# Designing an antibody Fv against Bacillus subtilis YdbC

The binder in this study covered a largely helical surface of YdbC, an uncharacterized protein from Bacillus subtilis. The surface was rich in aspartate and glutamate, and beside it lay strands bearing hydrophobic side chains.

Target sequence: MLIKKMICEVDAANAEAFAKAQSQWEALSHISGFIKQAGGWRKTIDEPLTAEIISVWENREAYDHFMENEHDSIYEENDQKAVILSIEVTVYEEDKPFVHDLLHNPDIRYEPNWTVLKA

Starting Fv: VH: QVQLVQSGAEVKKPGSSVKVSCKASGYNITEYSINWVRQAPGQGLEYLGIIAFEDGETNYNEKFKGRVTITADKSTSTAYMELSSLRSEDTAVYYCARSYYRPGSFTYSLLVWGQGTMVTVSS VL: DVVMTQSPLSLPVTLGQPASISCRSSQSLLGSNGYTYLYWFQQRPGQSPRRLIYQASYRDSGVPDRFSGSGSGTDFTLKISRVEAEDVGVYYCMQGLEFPVTFGQGTKLEIK

Structures and outcomes alike were computed rather than measured, with each effect judged by comparing predicted interfaces. Binder residues are marked VH or VL and numbered sequentially along each chain, while unmarked residues belong to the target.

## The VH loops and the acidic helical face

Candidate 1 made the CDR-H3 swaps VH S105Y and VH L111Y, and predicted affinity rose sharply over the starting design. The original Fv had no reliable placement on YdbC, but now VH Y105 rested against D64 and VH Y111 against D72 and S73. Tyrosine's broad ring and polar hydroxyl plausibly suited this exposed surface better than a small serine or a purely hydrophobic leucine. Neither swap could be credited alone, and both were kept in what became the current lead.

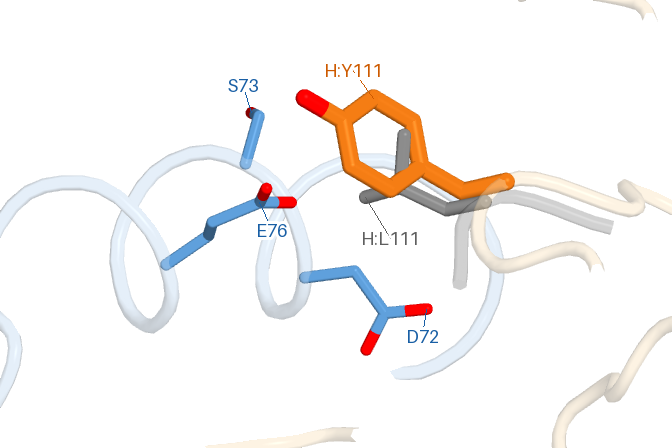
VH L111Y is shown near D72, S73 and E76, with the old side chain gray, the new one orange and target residues blue. Throughout, dashed lines are the polar contacts of just the one model drawn; the discussion ignores those that don't recur across predictions.

Candidate 2 paired VH E31V in CDR-H1 with VL Y39R in CDR-L1 and came out far behind in the prediction. In the current lead, VH E31 hydrogen-bonded to Y63 and VL Y39 to E68. After the swaps, no dependable complex formed. Valine's side chain cannot hydrogen-bond, and arginine, despite its complementary charge, may have fitted poorly in the ring's place.

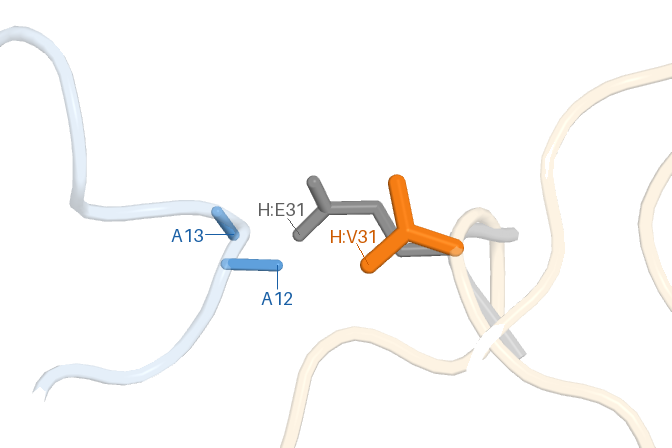
VH E31V is shown near A12 and A13, with the old binder overlaid on the new pose.

Candidate 3, with VH Y100N and VH Y105K in CDR-H3, was predicted to destabilize the complex severely. VH Y100 had hydrogen-bonded to D64 and nestled against D64, M67 and E68, while VH Y105 also leaned on D64. Without these rings, the Fv's position became uncertain. Asparagine's polarity and lysine's charge apparently could not replace the aromatic packing.

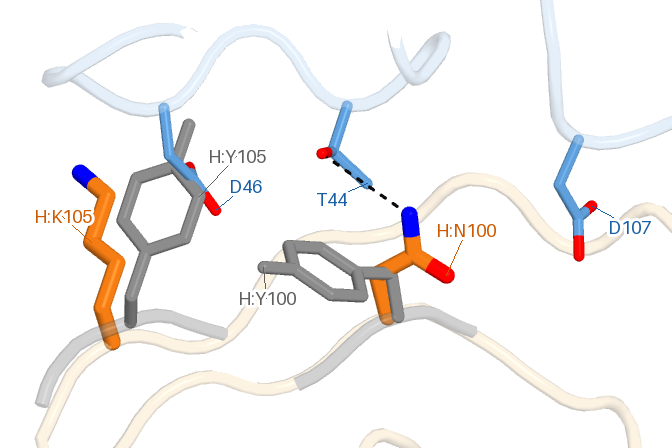
VH Y100N and VH Y105K appear with T44, D46 and D107, the old binder superposed on the new pose.

Candidate 4 combined VH Y100M and VH T107R in CDR-H3 with VL N33W in CDR-L1, and predicted affinity fell steeply. VH T107 had sat against E68, and VL N33 had only grazed E61. The new design had no trustworthy placement. Methionine lacked the hydroxyl of VH Y100, and the larger arginine and tryptophan may have crowded the interface.

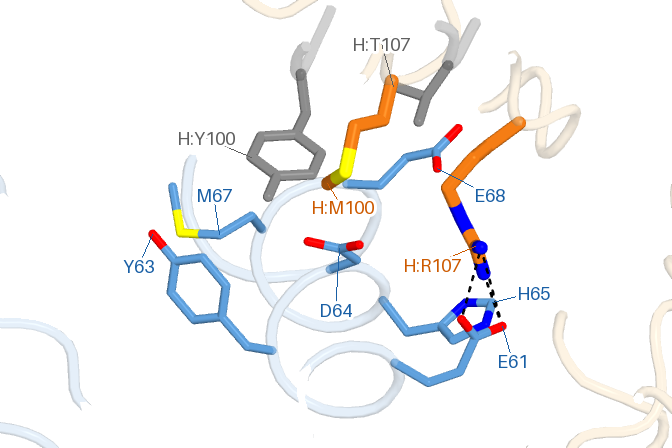
VH Y100M and VH T107R are shown among Y63, D64, M67 and E68.

Candidate 5 carried VH Y32R in CDR-H1 with VH R102Y and VH Y111G in CDR-H3, and was expected to be a much weaker binder. VH Y32 had hydrogen-bonded to H71. VH R102 had formed a salt bridge with D64, despite lying close to the like charge of R60. Replacing both while removing the ring over D72 and S73 left no convincing complex, and the blame could not be divided.

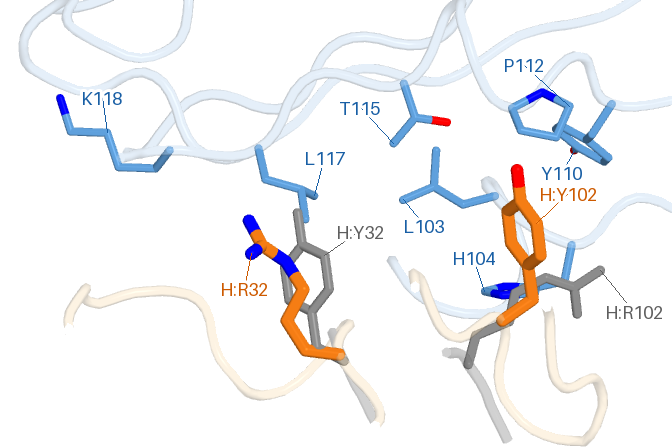
VH R102Y and VH Y32R appear with L103, H104 and Y110, the old binder overlaid on the new pose.

Candidate 6 joined VH A52V in CDR-H2 to VH Y111G and was predicted to diminish binding greatly. VH A52 had made no consistent target contact, so losing the tyrosine over D72 and S73 was the more obvious reason that the Fv no longer settled in place. Valine's extra bulk could also have disturbed the neighboring loops.

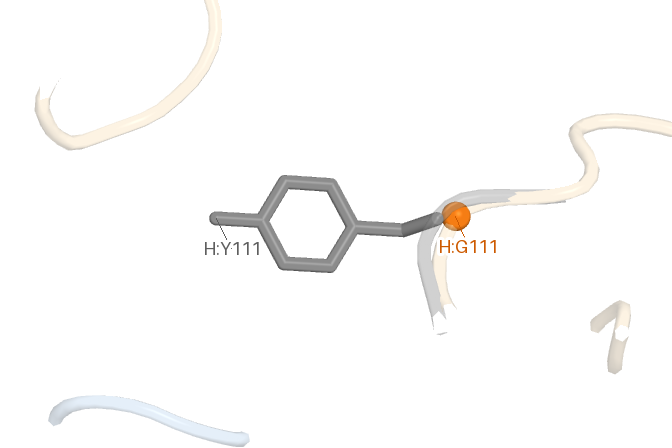
VH Y111G is shown with the old binder set onto the new pose and no target residue close enough to draw.

## The rim of the site and the VL loops

Candidate 7 introduced VH G26F in CDR-H1 and VL Y35I in CDR-L1, and came out ahead in the prediction. VH G26 had brushed Y75 and K81, and VL Y35 had lain against H65, yet neither replacement held a steady contact. Elsewhere, VH Y27 gained packing against the hydrophobic I87, and VL Q55 gained a hydrogen bond to H65. The benefit may therefore have been indirect, through a shift in the loops. This design became the current lead.

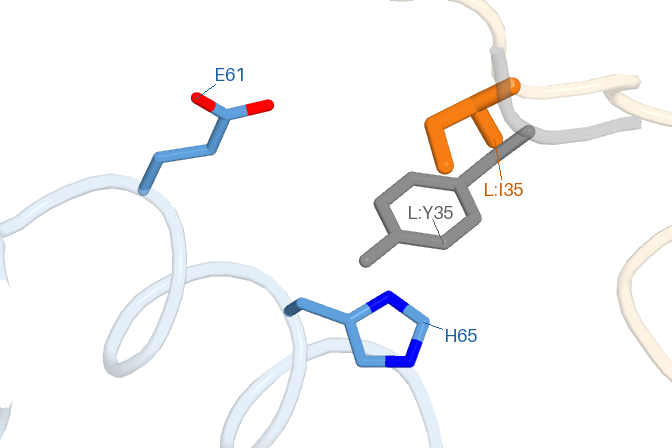
VL Y35I is shown beside E61 and H65.

Candidate 8, with VH T107F in CDR-H3 and VL D60L in CDR-L2, left predicted affinity about the same. Phenylalanine kept the threonine's contact with E68 and also reached D64. VL D60 had skimmed N69 and S73, and leucine skimmed only N69. Hydrogen bonds appeared from VH Y27 to Y75 and from VL Y39 to E68, but VH Y105 left D64, VH V112 left D72, and VH S109 lost its bond to N69. Gains and losses seemed to cancel, and neither swap was kept.

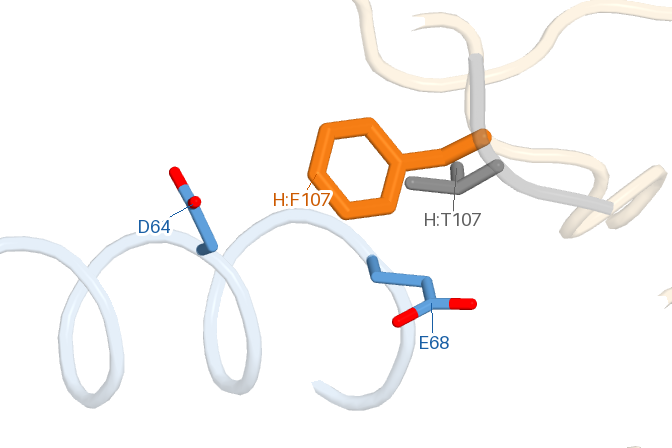
VH T107F is shown beside D64 and E68.

Candidate 9 combined VH Y111G with VL N33D in CDR-L1 and VL A56E in CDR-L2, and was predicted to destabilize the complex greatly. In the current lead, VH Y111 covered D72, S73 and E76, while neither VL residue consistently touched the target. The altered Fv could not be placed reliably. Repulsion between the added carboxylates and the acidic surface may have compounded the loss of the ring.

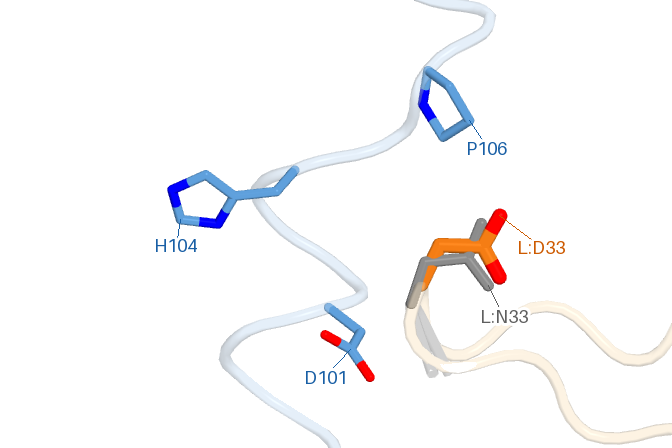
VL N33D appears with D101, H104 and P106, the old binder superposed on the new pose.

Candidate 10 made the swaps VH T107Q, VH Y111K and VL Y54H, and finished far behind in the prediction. VL Y54, a framework residue, had pressed against N69 and E70 and hydrogen-bonded to E70. The VH residues had covered E68, D72, S73 and E76. No clear binding mode remained, suggesting that a lysine near acidic residues was not enough to offset the combined changes in shape.

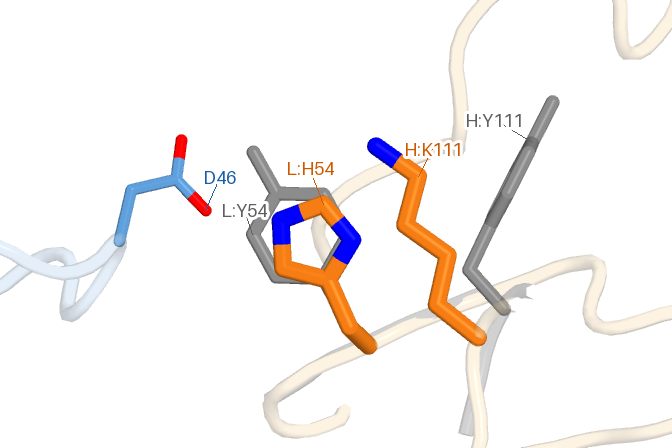
VH Y111K and VL Y54H appear with D46, the old binder overlaid on the new pose.

Candidate 11 brought together VL I35Y and VL T36S in CDR-L1 with VL G96S in CDR-L3, and was predicted to boost binding. The restored tyrosine lay against H65 again, a ring-to-ring contact that isoleucine could not offer. VL positions 36 and 96 had no steady target contact before or after. VL Q55 gained packing against N69, while VL S61 lost a hydrogen bond to E77. The tyrosine was the most visible explanation, though the serines could have helped indirectly. All three swaps passed into the current lead.

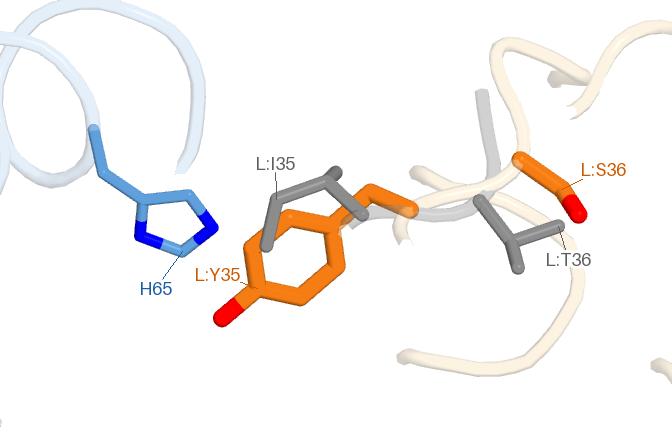
VL I35Y and VL T36S are shown with H65.

## The ends of CDR-H3 and the patch around D72

Candidate 12 paired VH L110F with VH Y111G, and predicted affinity fell. Neither side chain at VH position 110 engaged the target steadily, and glycine only grazed D72 where tyrosine had covered D72 and S73. VH S109 also lost its hydrogen bond to N69. Meanwhile, VH S25 bonded to N78, and VH Y27 reached M6 and Q80. These new contacts may explain why the setback was milder than for the other candidates carrying this glycine.

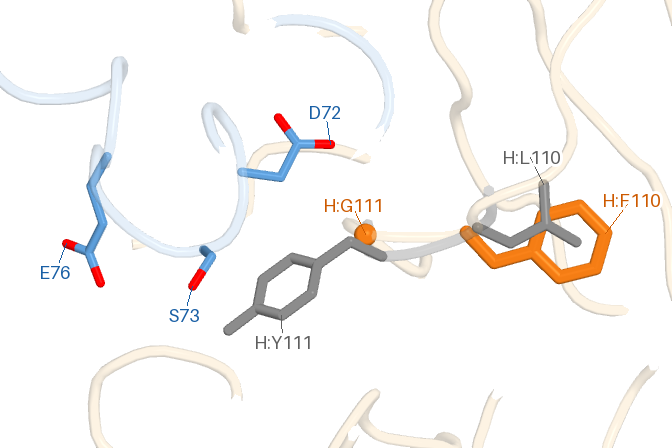
VH Y111G and VH L110F are shown near D72, S73 and E76.

Candidate 13, carrying VH N28W in CDR-H1 with VH Y100M and VH V112K, was expected to be a far weaker binder. VH N28 had touched V89, VH V112 had rested on D72, and VH Y100 had spanned Y63, D64, M67 and E68. The new Fv found no dependable position. Tryptophan near a valine and lysine near an aspartate looked complementary, but they may have been too large, or unable to make up for the missing tyrosine.

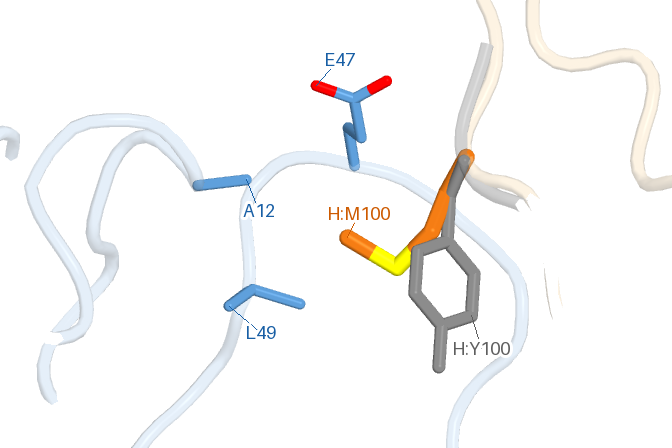
VH Y100M appears with A12, E47 and L49, the old binder set onto the new pose.

Candidate 14 made the CDR-H3 swaps VH R98E and VH T107H, which were predicted to diminish binding sharply. VH R98 had formed a salt bridge with D72, and VH T107 had lain against E68. No reliable complex survived. Reversing the charge probably turned attraction into repulsion, although histidine's share was not isolated.

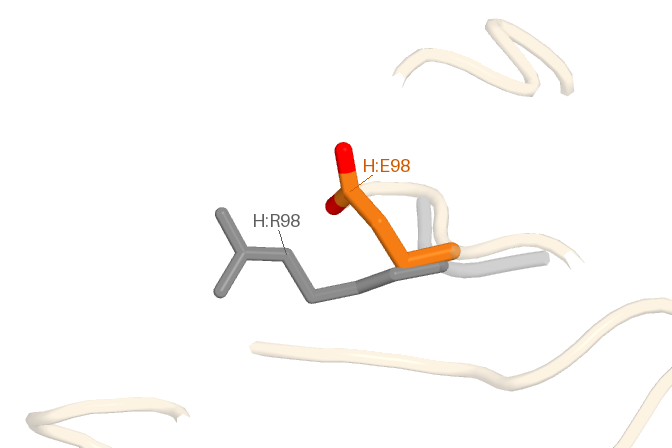
VH R98E is shown with the old binder overlaid on the new pose and no target residue within drawing range.

## The helical stretch from R60 to N69

Candidate 15 combined VH Y27W, VH R102E and VH S109K, and predicted affinity dropped steeply. In CDR-H1, VH Y27 had fitted against K81, I84 and I87. In CDR-H3, VH S109 had hydrogen-bonded to N69 and the backbone of E68, and VH R102 had paired with D64. The placement became uncertain, perhaps because glutamate repelled D64 or because the larger side chains overfilled their sites.

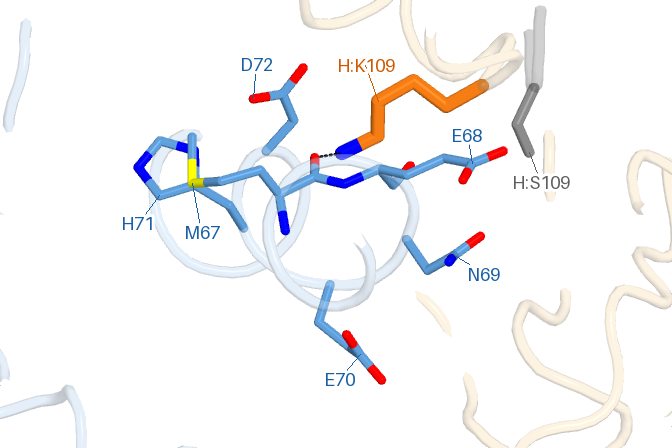
VH S109K is shown among M67, E68, N69 and D72.

Candidate 16, with VH Y100N and VL Y39G, came out far behind in the prediction. VL Y39 had only brushed E68 and N69 in the current lead, whereas VH Y100 had packed broadly and bonded to D64. The Fv no longer docked convincingly. Asparagine was probably too short to do the tyrosine's work, and glycine may have loosened CDR-L1.

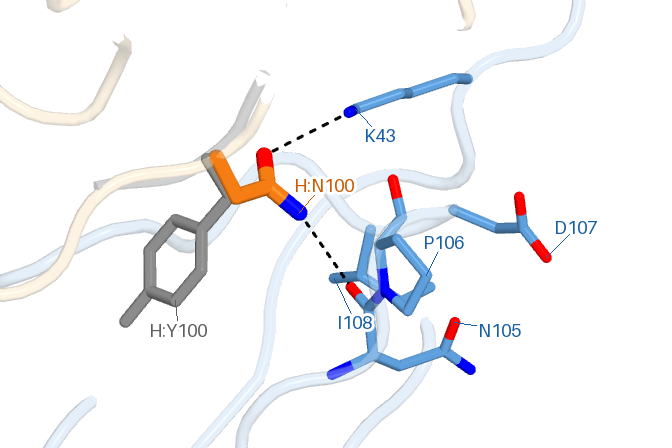
VH Y100N appears with K43, N105 and D107, the old binder superposed on the new pose.

Candidate 17 paired VH S109T with VL Y35H and was expected to be a weaker binder. Threonine kept the serine's packing and backbone hydrogen bond at E68 but lost the bond to N69. Histidine made only glancing contact with H65, where tyrosine had packed. New hydrogen bonds from VH Q1 to D79, VH Q3 to E76 and the VH S25 backbone to K81 apparently did not compensate. Even conservative swaps seemed to disturb the fit here.

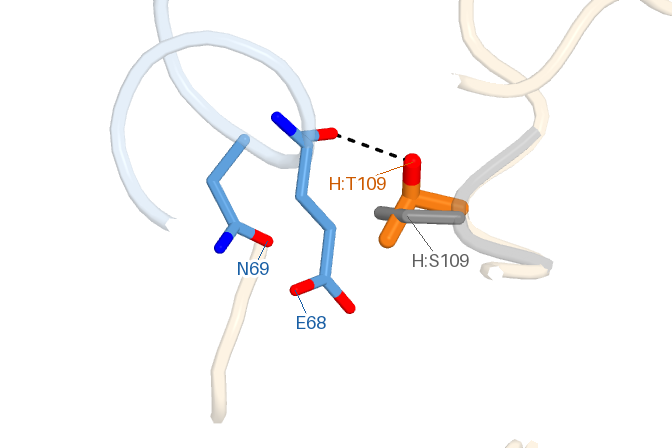
VH S109T is shown beside E68 and N69.

## The interface as a whole

Candidate 11 was the best design overall, far ahead of the start in the prediction and with a confidently modelled interface. It carried VH G26F, VH S105Y, VH L111Y, VL T36S and VL G96S, with VL position 35 back to its original tyrosine.

Final Fv: VH: QVQLVQSGAEVKKPGSSVKVSCKASFYNITEYSINWVRQAPGQGLEYLGIIAFEDGETNYNEKFKGRVTITADKSTSTAYMELSSLRSEDTAVYYCARSYYRPGYFTYSLYVWGQGTMVTVSS VL: DVVMTQSPLSLPVTLGQPASISCRSSQSLLGSNGYSYLYWFQQRPGQSPRRLIYQASYRDSGVPDRFSGSGSGTDFTLKISRVEAEDVGVYYCMQSLEFPVTFGQGTKLEIK

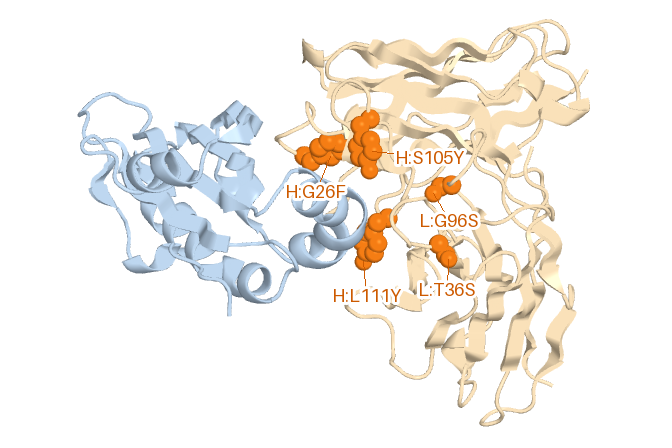
The whole final complex is shown with the target pale blue, the binder pale orange and side chains that differ from the start as orange spheres.

The predictions favored tyrosines spread across the acidic helical face: VH Y100 over Y63, D64, M67 and E68, VH Y105 on D64, and VH Y111 on D72 and S73. VL Y35 extended this cover to H65, and VL Y54 to N69 and E70. The favored design also placed charges precisely, with VH R98 opposite D72, VH R102 opposite D64 and VH E31 opposite K4. A small hydrogen-bonding side chain, VH S109, suited E68 and N69, and the polar VL Q55 suited H65. Toward the strands, the aromatic VH Y27 covered I84 and I87, and VH N28 met V89.

Because swaps always came in groups, these preferences remained inferences. The predictions disfavored designs that removed the rings of VH Y100 or VH Y111, turned the salt-bridging arginines acidic, or enlarged VH S109. They also gave no support to adding positive charge simply because the target was acidic, since every candidate with a new lysine or arginine fell far behind.